# Mutating a minibinder against a Bacteroidota DUF4433 protein

The target was a DUF4433 domain-containing protein from Bacteroidota.

Target sequence: MIENLTNSFRLYHVSENPSIKRFEPRPSPSHYESITSEVVFAITDKLLHNYLVPRDCPRVTFYSKHDTSQHDKEVFLSKNSSSYVVAVENKWREVIQQTTLYCYEFPTDNFALLDKGAGYYISYKTVTPISIRPVYDILNELLKRGVELRFLPTLLPLAQEISKSTLQFSLIGCVMRHQQQTKVT

Starting binder: MTEADKLFEAMDEALLNGEMEKAEELREKYLAEHPEYDVLITNGKIDKDGKPAFDHILMPREQ

Predicted structure:
């Protein structure tokens, strides 16, 4: 644990907004973790790819861990590819190609672990980023990170099957089904 | 116990029972009532009774 904090441990926040100067804590009524006040969320470098898609793009992400069964690795992961997958719906291809993201690096001071499997940390204090990096080409960024980007007609069948598996997974951004993105010309 | 707590417990039970369509309906209902959040659902948690559980993380949408 300490070794992860000293050399390779870095925290990030991804946004479509290039101009954020400070990240203020905001409410998060998560009742399964010790979120006791307003928080700023950050994600680890290892799982940054979970958020390297447009904000409103739903995704199912997963990876193998040391106790993932061989059967599940064979079912859900390609034999010759990364152990990290980001699955999105086909209709998002054009939006993904056209979106620029901004990756803000955070100082790690004042952050505590919220969820190890999803790579989430929280701060109860305002965070000033130490750097900002534009991601002009999401597809290339994911490929350079060795992440499999998988395009599917719909995510629901995968979500159902992955939820029964021994992989570490996240279901992220079902907001599109709730909020219906306006497809303005 | 809040309305959100009741929804999260129902979602957990549905997911653990393999009732994905029910879990998705509950998630959609929650997000319709709480459009200010993104929802992350992830595994790897153990509940108070020692059974597998999911974590429902509500992340504010705006910065």
């Amino acid at each position: 644990m300490i070794e992860n904090l000293t050399n390779s441990f870095r925290l990030y926040h991804v946004s479509e907004n290039p101009s954020i100067k400070r990240f203020e804590p905001r409410p998060s009524p998560s009742h399964y973790e010790s979120i006791t006040s307003e928080v700023v969320f950050a994600i680890t470098d290892k799982l940054l790819h979970n958020y390297l898609v447009p904000r409103d793009c739903p995704r199912v992400t997963f990876y193998s861990k040391h106790d993932t069964s061989q059967h599940d690795k064979e079912v859900f992961l390609s034999k010759n590819s990364s152990s990290y997958v980001v699955a999105v719906e086909n209709k998002w291809r054009e939006v993904i190609q056209q979106t620029t993201l901004y990756c803000y690096e955070f100082p790690t001071d004042n952050f505590a672990l919220l969820d190890k499997g999803a790579g989430y940390y929280i701060s109860y204090k305002t965070v000033t980023p130490i750097s900002i990096r534009p991601v002009y080409d999401i597809l290339n960024e994911l490929l350079k990170r060795g992440v499999e980007l998988r395009f599917l007609p719909t995510l629901l069948p995968l979500a159902q099957e992955i939820s029964k598996s021994t992989l570490q997974f996240s279901l992220i951004g079902c907001v599109m089904r709730h909020q219906q993105q306006t497809k303005v010309t | 116990m809040t309305e959100a707590d009741k929804l999260f417990e129902a979602m957990d039970e549905a997911l653990l029972n393999g009732e994905m369509e029910k879990a998705e309906e509950l998630r959609e209902k929650y997000l319709a009532e709480h459009p200010e959040y993104d929802v992350l659902i992830t595994n790897g948690k153990i509940d108070k009774d020692g059974k597998p559980a999911f974590d429902h993380i509500l992340m504010p949408r705006e910065q």

Every structure here, and every gain, loss or tie in binding, was computed rather than measured.

## 1. Positions 8 and 59

With methionine in place of Phe8 and glutamine in place of Met59, the binder's predicted engagement of the target was about unchanged. Met8 only grazed target His31, against which the phenyl ring had rested. Gln59 stayed against target Phe41 and traded packing on target Tyr120 for a hydrogen bond. The starting design remained the current lead.

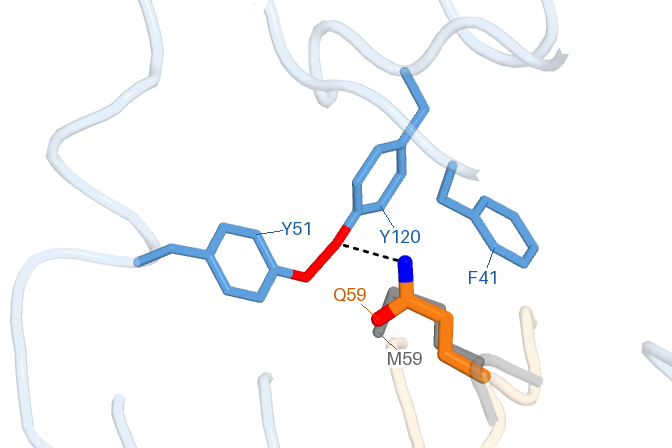
Glutamine (new, orange) in place of Met59 (old, gray), with target Phe41, Tyr51 and Tyr120 (blue). Here and below, any dashes link polar atoms that lie close in one sampled model; the discussion ignores those that don't recur across predictions.

## 2. Position 54

Leucine in place of Phe54, in a binder loop, left modelled binding much as it was. Both side chains lay against target Phe169, suggesting that this contact did not need a second aromatic ring. The mutation was not kept.

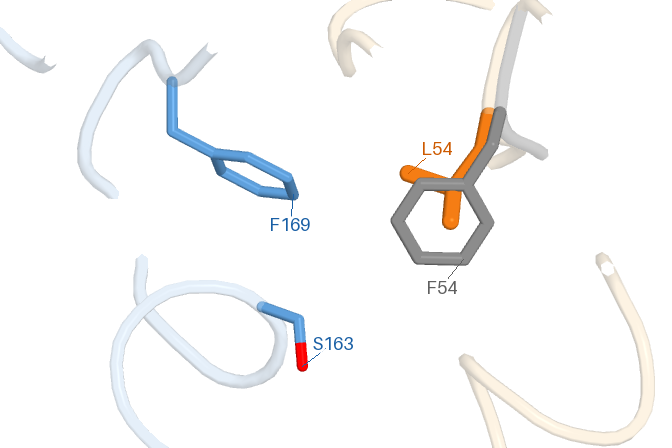
Leucine in place of Phe54, with target Ser163 and Phe169.

## 3. Position 24

With lysine in place of Glu24, in the binder's second helix, recognition was expected to deteriorate. The glutamate had brushed target Cys174 and Arg177, whereas the lysine leaned on target Leu156. Reversing the charge near an arginine may have cost a favorable attraction, and Glu24 stayed.

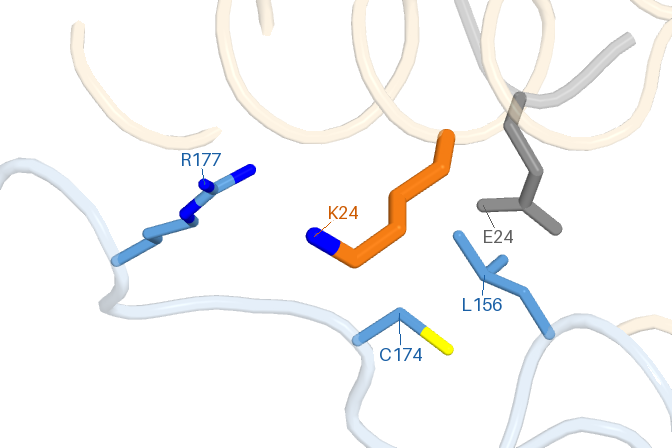
Lysine in place of Glu24, with target Leu156, Cys174 and Arg177.

## 4. Position 55

All told, the mutant with asparagine in place of Asp55 was predicted to bind more strongly. The aspartate, on the binder's second strand, had sat close to another negative charge, target Asp115. Asparagine hydrogen-bonded to that residue and packed against target Tyr32, so a neutral amide of similar size probably turned repulsion into attraction. This became the current lead.

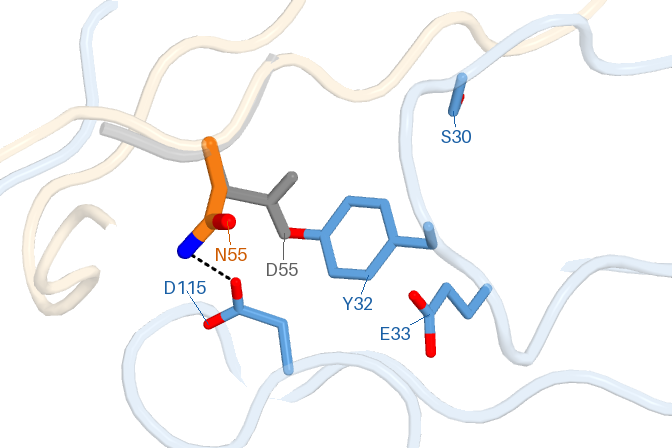
Asparagine in place of Asp55, with target Tyr32 and Asp115.

## 5. Position 20

Glutamate in place of Met20, in the second helix, was predicted to leave the binder less able to bind. Methionine had nestled among target Leu156, Ala159, Gln160 and Leu171. Glutamate held on to Gln160 alone, and a hydrogen bond there apparently could not repay the lost hydrophobic packing. The mutant was dropped.

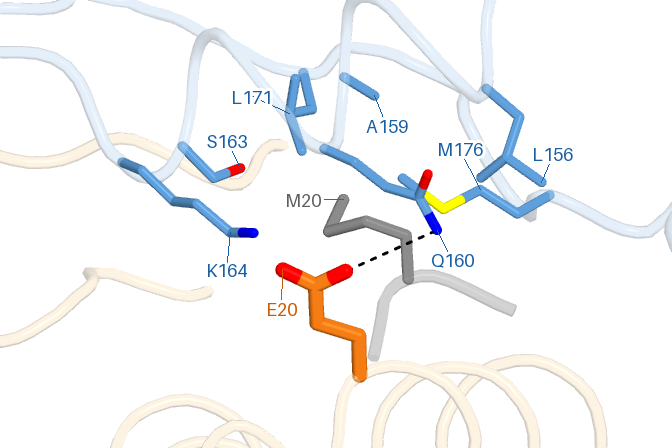
Glutamate in place of Met20, with target Leu156, Ala159, Gln160 and Leu171.

## 6. Position 62

With glutamine in place of Glu62, in the binder's tail, computed engagement persisted at about the same level. Hydrogen bonds to target His13 and Ser15 gave way to a glancing contact with target Arg26. The contacts did not explain why that cost so little, and the current lead stood.

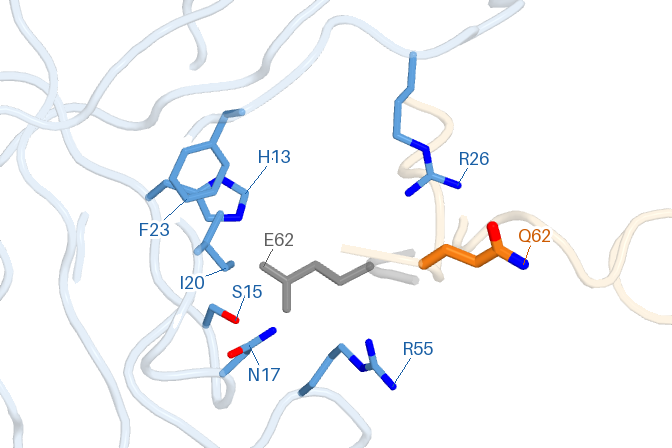
Glutamine in place of Glu62, with target His13, Ser15 and Arg26.

## 7. Position 40

Tyrosine in place of Leu40, on the binder's first strand, weakened predicted binding. It preserved leucine's contacts with target Tyr120 and Ile172 and also reached target Tyr51, so lost contacts were no explanation. Perhaps the larger ring or its hydroxyl fitted poorly. Leu40 was retained.

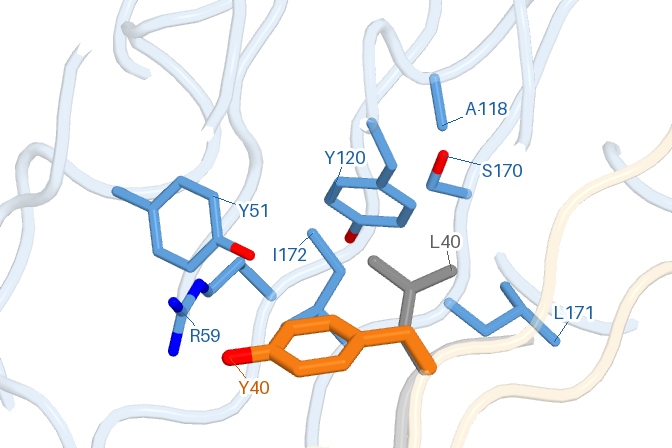
Tyrosine in place of Leu40, with target Tyr51, Tyr120 and Ile172.

## 8. Position 20

With asparagine in place of the binder's Met20, recognition was expected to worsen. The short amide touched target Gln160 but gave up target Leu156, Ala159 and Leu171. Since neutral asparagine and charged glutamate both fared worse, lost nonpolar packing was the likely common cause. Met20 stayed.

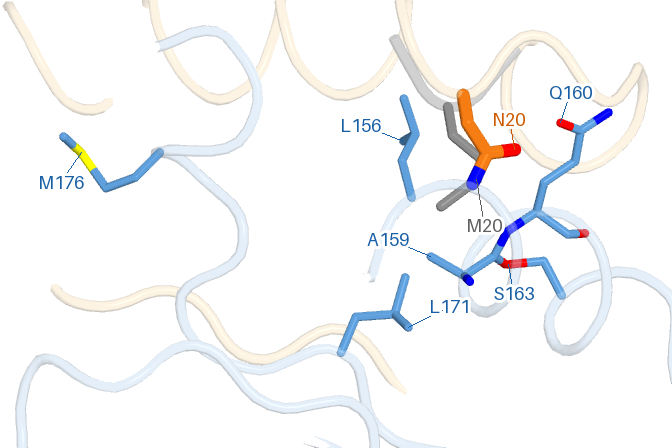
Asparagine in place of Met20, with target Leu156, Ala159, Gln160 and Leu171.

## 9. Positions 5 and 59

Overall, the binder with alanine in place of Asp5 and leucine in place of Met59 was predicted to bind about as before. In the first helix, Ala5 lost aspartate's hydrogen bond and most of its contact with target His31. Leu59 maintained packing against target Phe41 and Tyr120 and added target Tyr51. The mutations may have been individually neutral or may have cancelled out, and neither was kept.

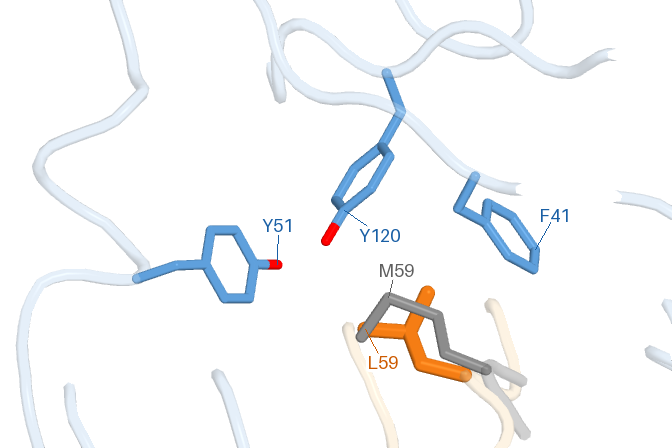
Leucine in place of Met59, with target Phe41, Tyr51 and Tyr120.

## 10. Positions 52 and 56

Leucine in place of Pro52 and phenylalanine in place of His56 were predicted to leave the binder better able to bind. The loop proline had made no lasting target contact, while leucine reached target His31. Phe56, on the second strand, only skimmed the target loop around His31, much as histidine had.

Elsewhere, binder Phe54 gained contact with target Ser163, while binder Asn43 lost its backbone's hydrogen bonds to target Gln168 and Phe169. Extra nonpolar packing may have helped, but neither mutation was tested alone. Both entered the current lead.

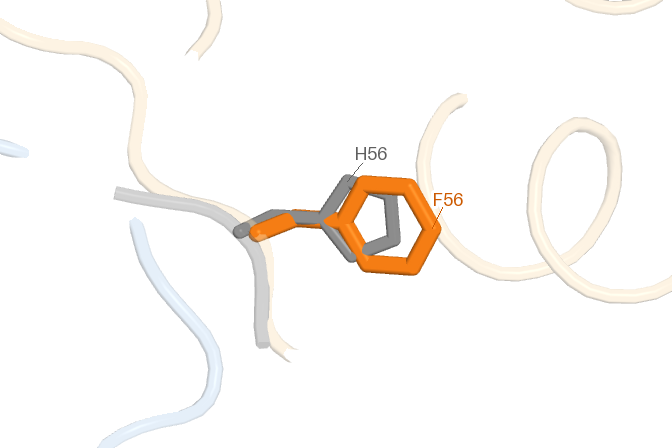
Phenylalanine in place of His56, with no target residue near enough to draw.

## 11. Positions 47 and 49

With asparagine in place of Asp47 and glutamine in place of Asp49, predicted engagement held roughly steady. These binder loop positions had no consistent target contact before or after, which probably explained why removing their charges mattered little. The current lead was unchanged.

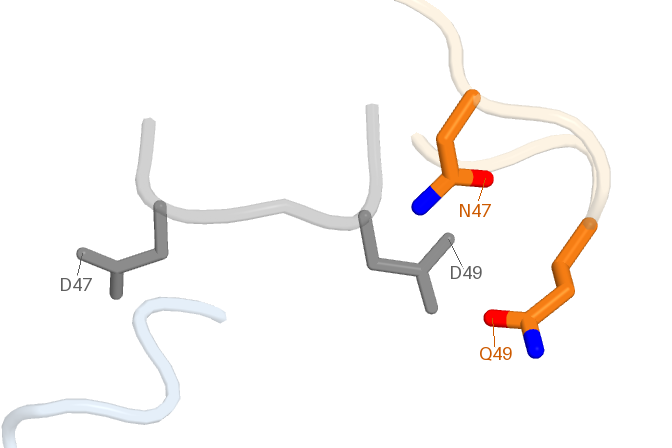
Asparagine in place of Asp47 and glutamine in place of Asp49, with the old binder laid onto the new pose and no target residue near enough to draw.

## 12. Positions 18 and 61

Proline in place of Gly18 and alanine in place of Arg61, both in binder loops, greatly weakened modelled binding. Pro18 lost glycine's backbone hydrogen bond to target Gln160. Ala61 removed a like-charge pairing with target Arg55, but also a salt bridge to target Asp56. The missing bridge, proline's restricted backbone or both could have been responsible. The pair was discarded.

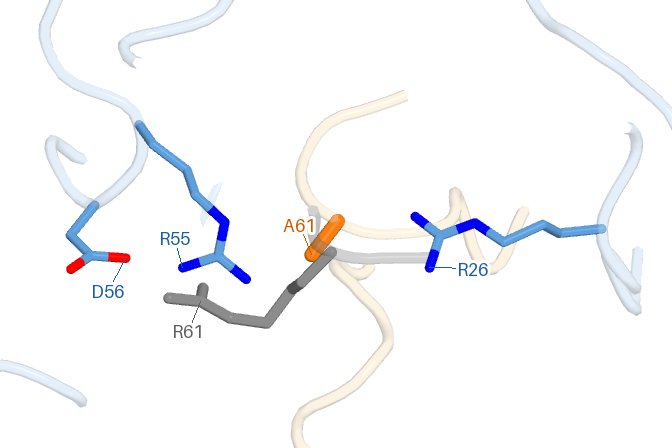
Alanine in place of Arg61, with target Arg26, Arg55 and Asp56.

## 13. Positions 62 and 63

With aspartate in place of Glu62 and leucine in place of Gln63, at the binder's C-terminus, recognition was expected to improve. Asp62 retained the hydrogen bonds to target His13 and Ser15, packed against that histidine and added a backbone hydrogen bond to target Arg55. Leu63 lightly touched target Asn17 and Arg55, whereas glutamine had grazed target Arg26.

The shorter acid may have seated the tail more snugly, although its effect was not isolated and contacts also changed near the binder's N-terminus. This mutant became the current lead.

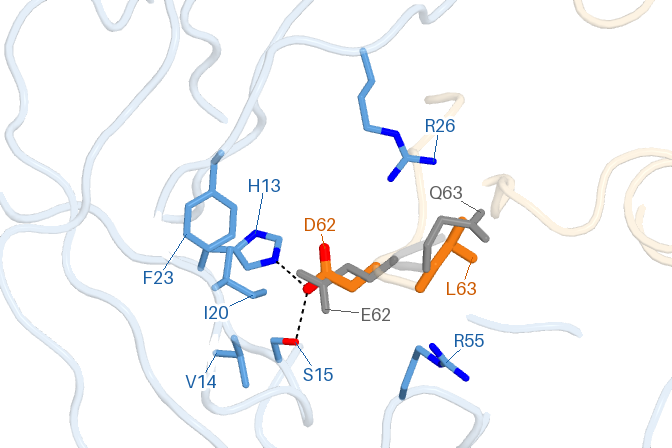
Aspartate in place of Glu62 and leucine in place of Gln63, with target His13, Ser15, Arg26 and Arg55.

## 14. Positions 54 and 57

All told, the binder with serine in place of Phe54 and tryptophan in place of Ile57 was predicted to bind far more weakly. Ser54 lost the packing against target Ser163 and Phe169. On the second strand, Trp57 kept isoleucine's partners, target Phe41, Leu114 and Tyr120, and reached others including target Ser28, Tyr32 and Ile122, but the binder shifted on the target. The bulky indole may have displaced it, or serine may have released a hydrophobic anchor. Neither mutation was kept.

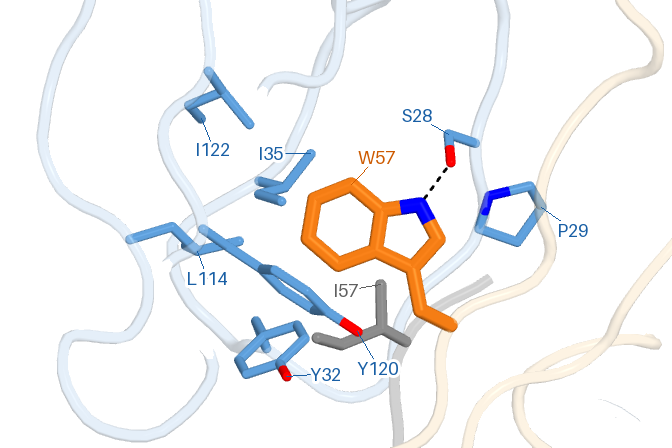
Tryptophan in place of Ile57, with target Ser28, Tyr32, Leu114, Tyr120 and Ile122.

## 15. Positions 43 and 60

Threonine in place of Asn43 and isoleucine in place of Pro60 were predicted to leave the binder far less able to bind. The loop asparagine had hydrogen-bonded to target Gln168 and the backbone of target Leu167 and Phe169. Pro60, on the second strand, had rested against target Arg26 and Phe41. The mutant could not be placed reliably on the target, so its contacts were unknown and neither mutation could be singled out. The current lead stood.

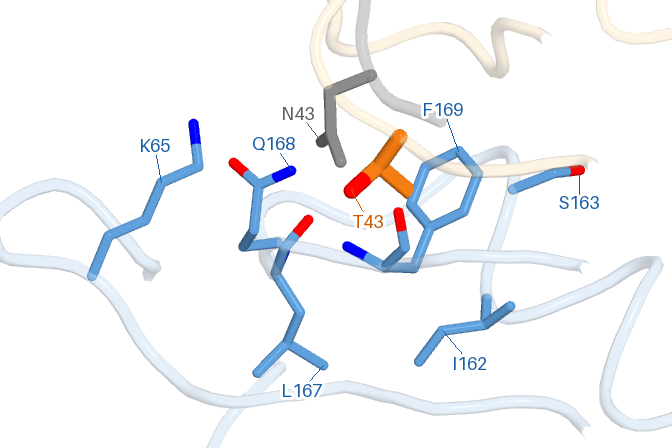
Threonine in place of Asn43, laid onto the earlier design's pose, with target Leu167, Gln168 and Phe169.

## The resulting design

The best design overall was mutant 13, with a confidently modelled interface and far better predicted binding than the start. It carried asparagine in place of Asp55, leucine in place of Pro52, phenylalanine in place of His56, aspartate in place of Glu62 and leucine in place of Gln63.

Final binder: MTEADKLFEAMDEALLNGEMEKAEELREKYLAEHPEYDVLITNGKIDKDGKLAFNFILMPRDL

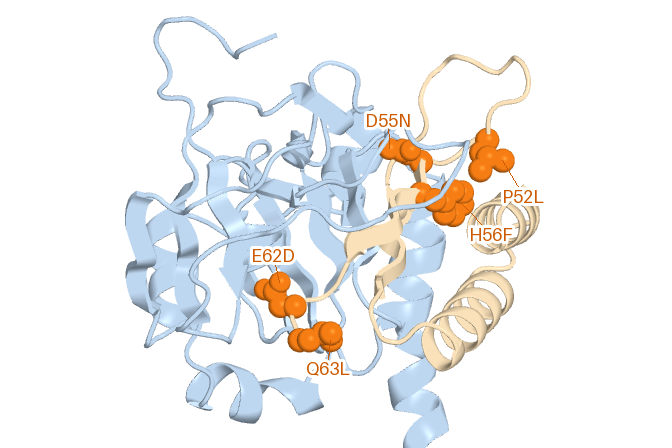
The whole final complex, with the target pale blue, the binder pale orange and side chains that differ from the start as orange spheres.

## What this target wanted

The predictions favored moderately sized hydrophobic side chains on the binder: Met20 against target Leu156 and Leu171, Leu40 against target Tyr120 and Ile172, and Ile57 against target Phe41, Leu114 and Tyr120. Binder position 54 accepted phenylalanine or leucine beside target Phe169, and position 59 appeared tolerant. Binder Leu52 and Phe56 were favored as a pair, as were Asp62 and Leu63.

Among polar groups, the clearest preference was a neutral amide at binder position 55, facing target Asp115. The modelled interface also rested on backbone pairing between binder Ile41 and target Leu171, hydrogen bonds from binder Asn43 and Asp62, and the salt bridge from binder Arg61 to target Asp56.

On the binder, the predictions argued against polar residues at position 20, lysine at 24, tyrosine at 40 and aspartate at 55. The largest predicted losses came from pairs whose members were never separated: Pro18 with Ala61, Ser54 with Trp57, and Thr43 with Ile60.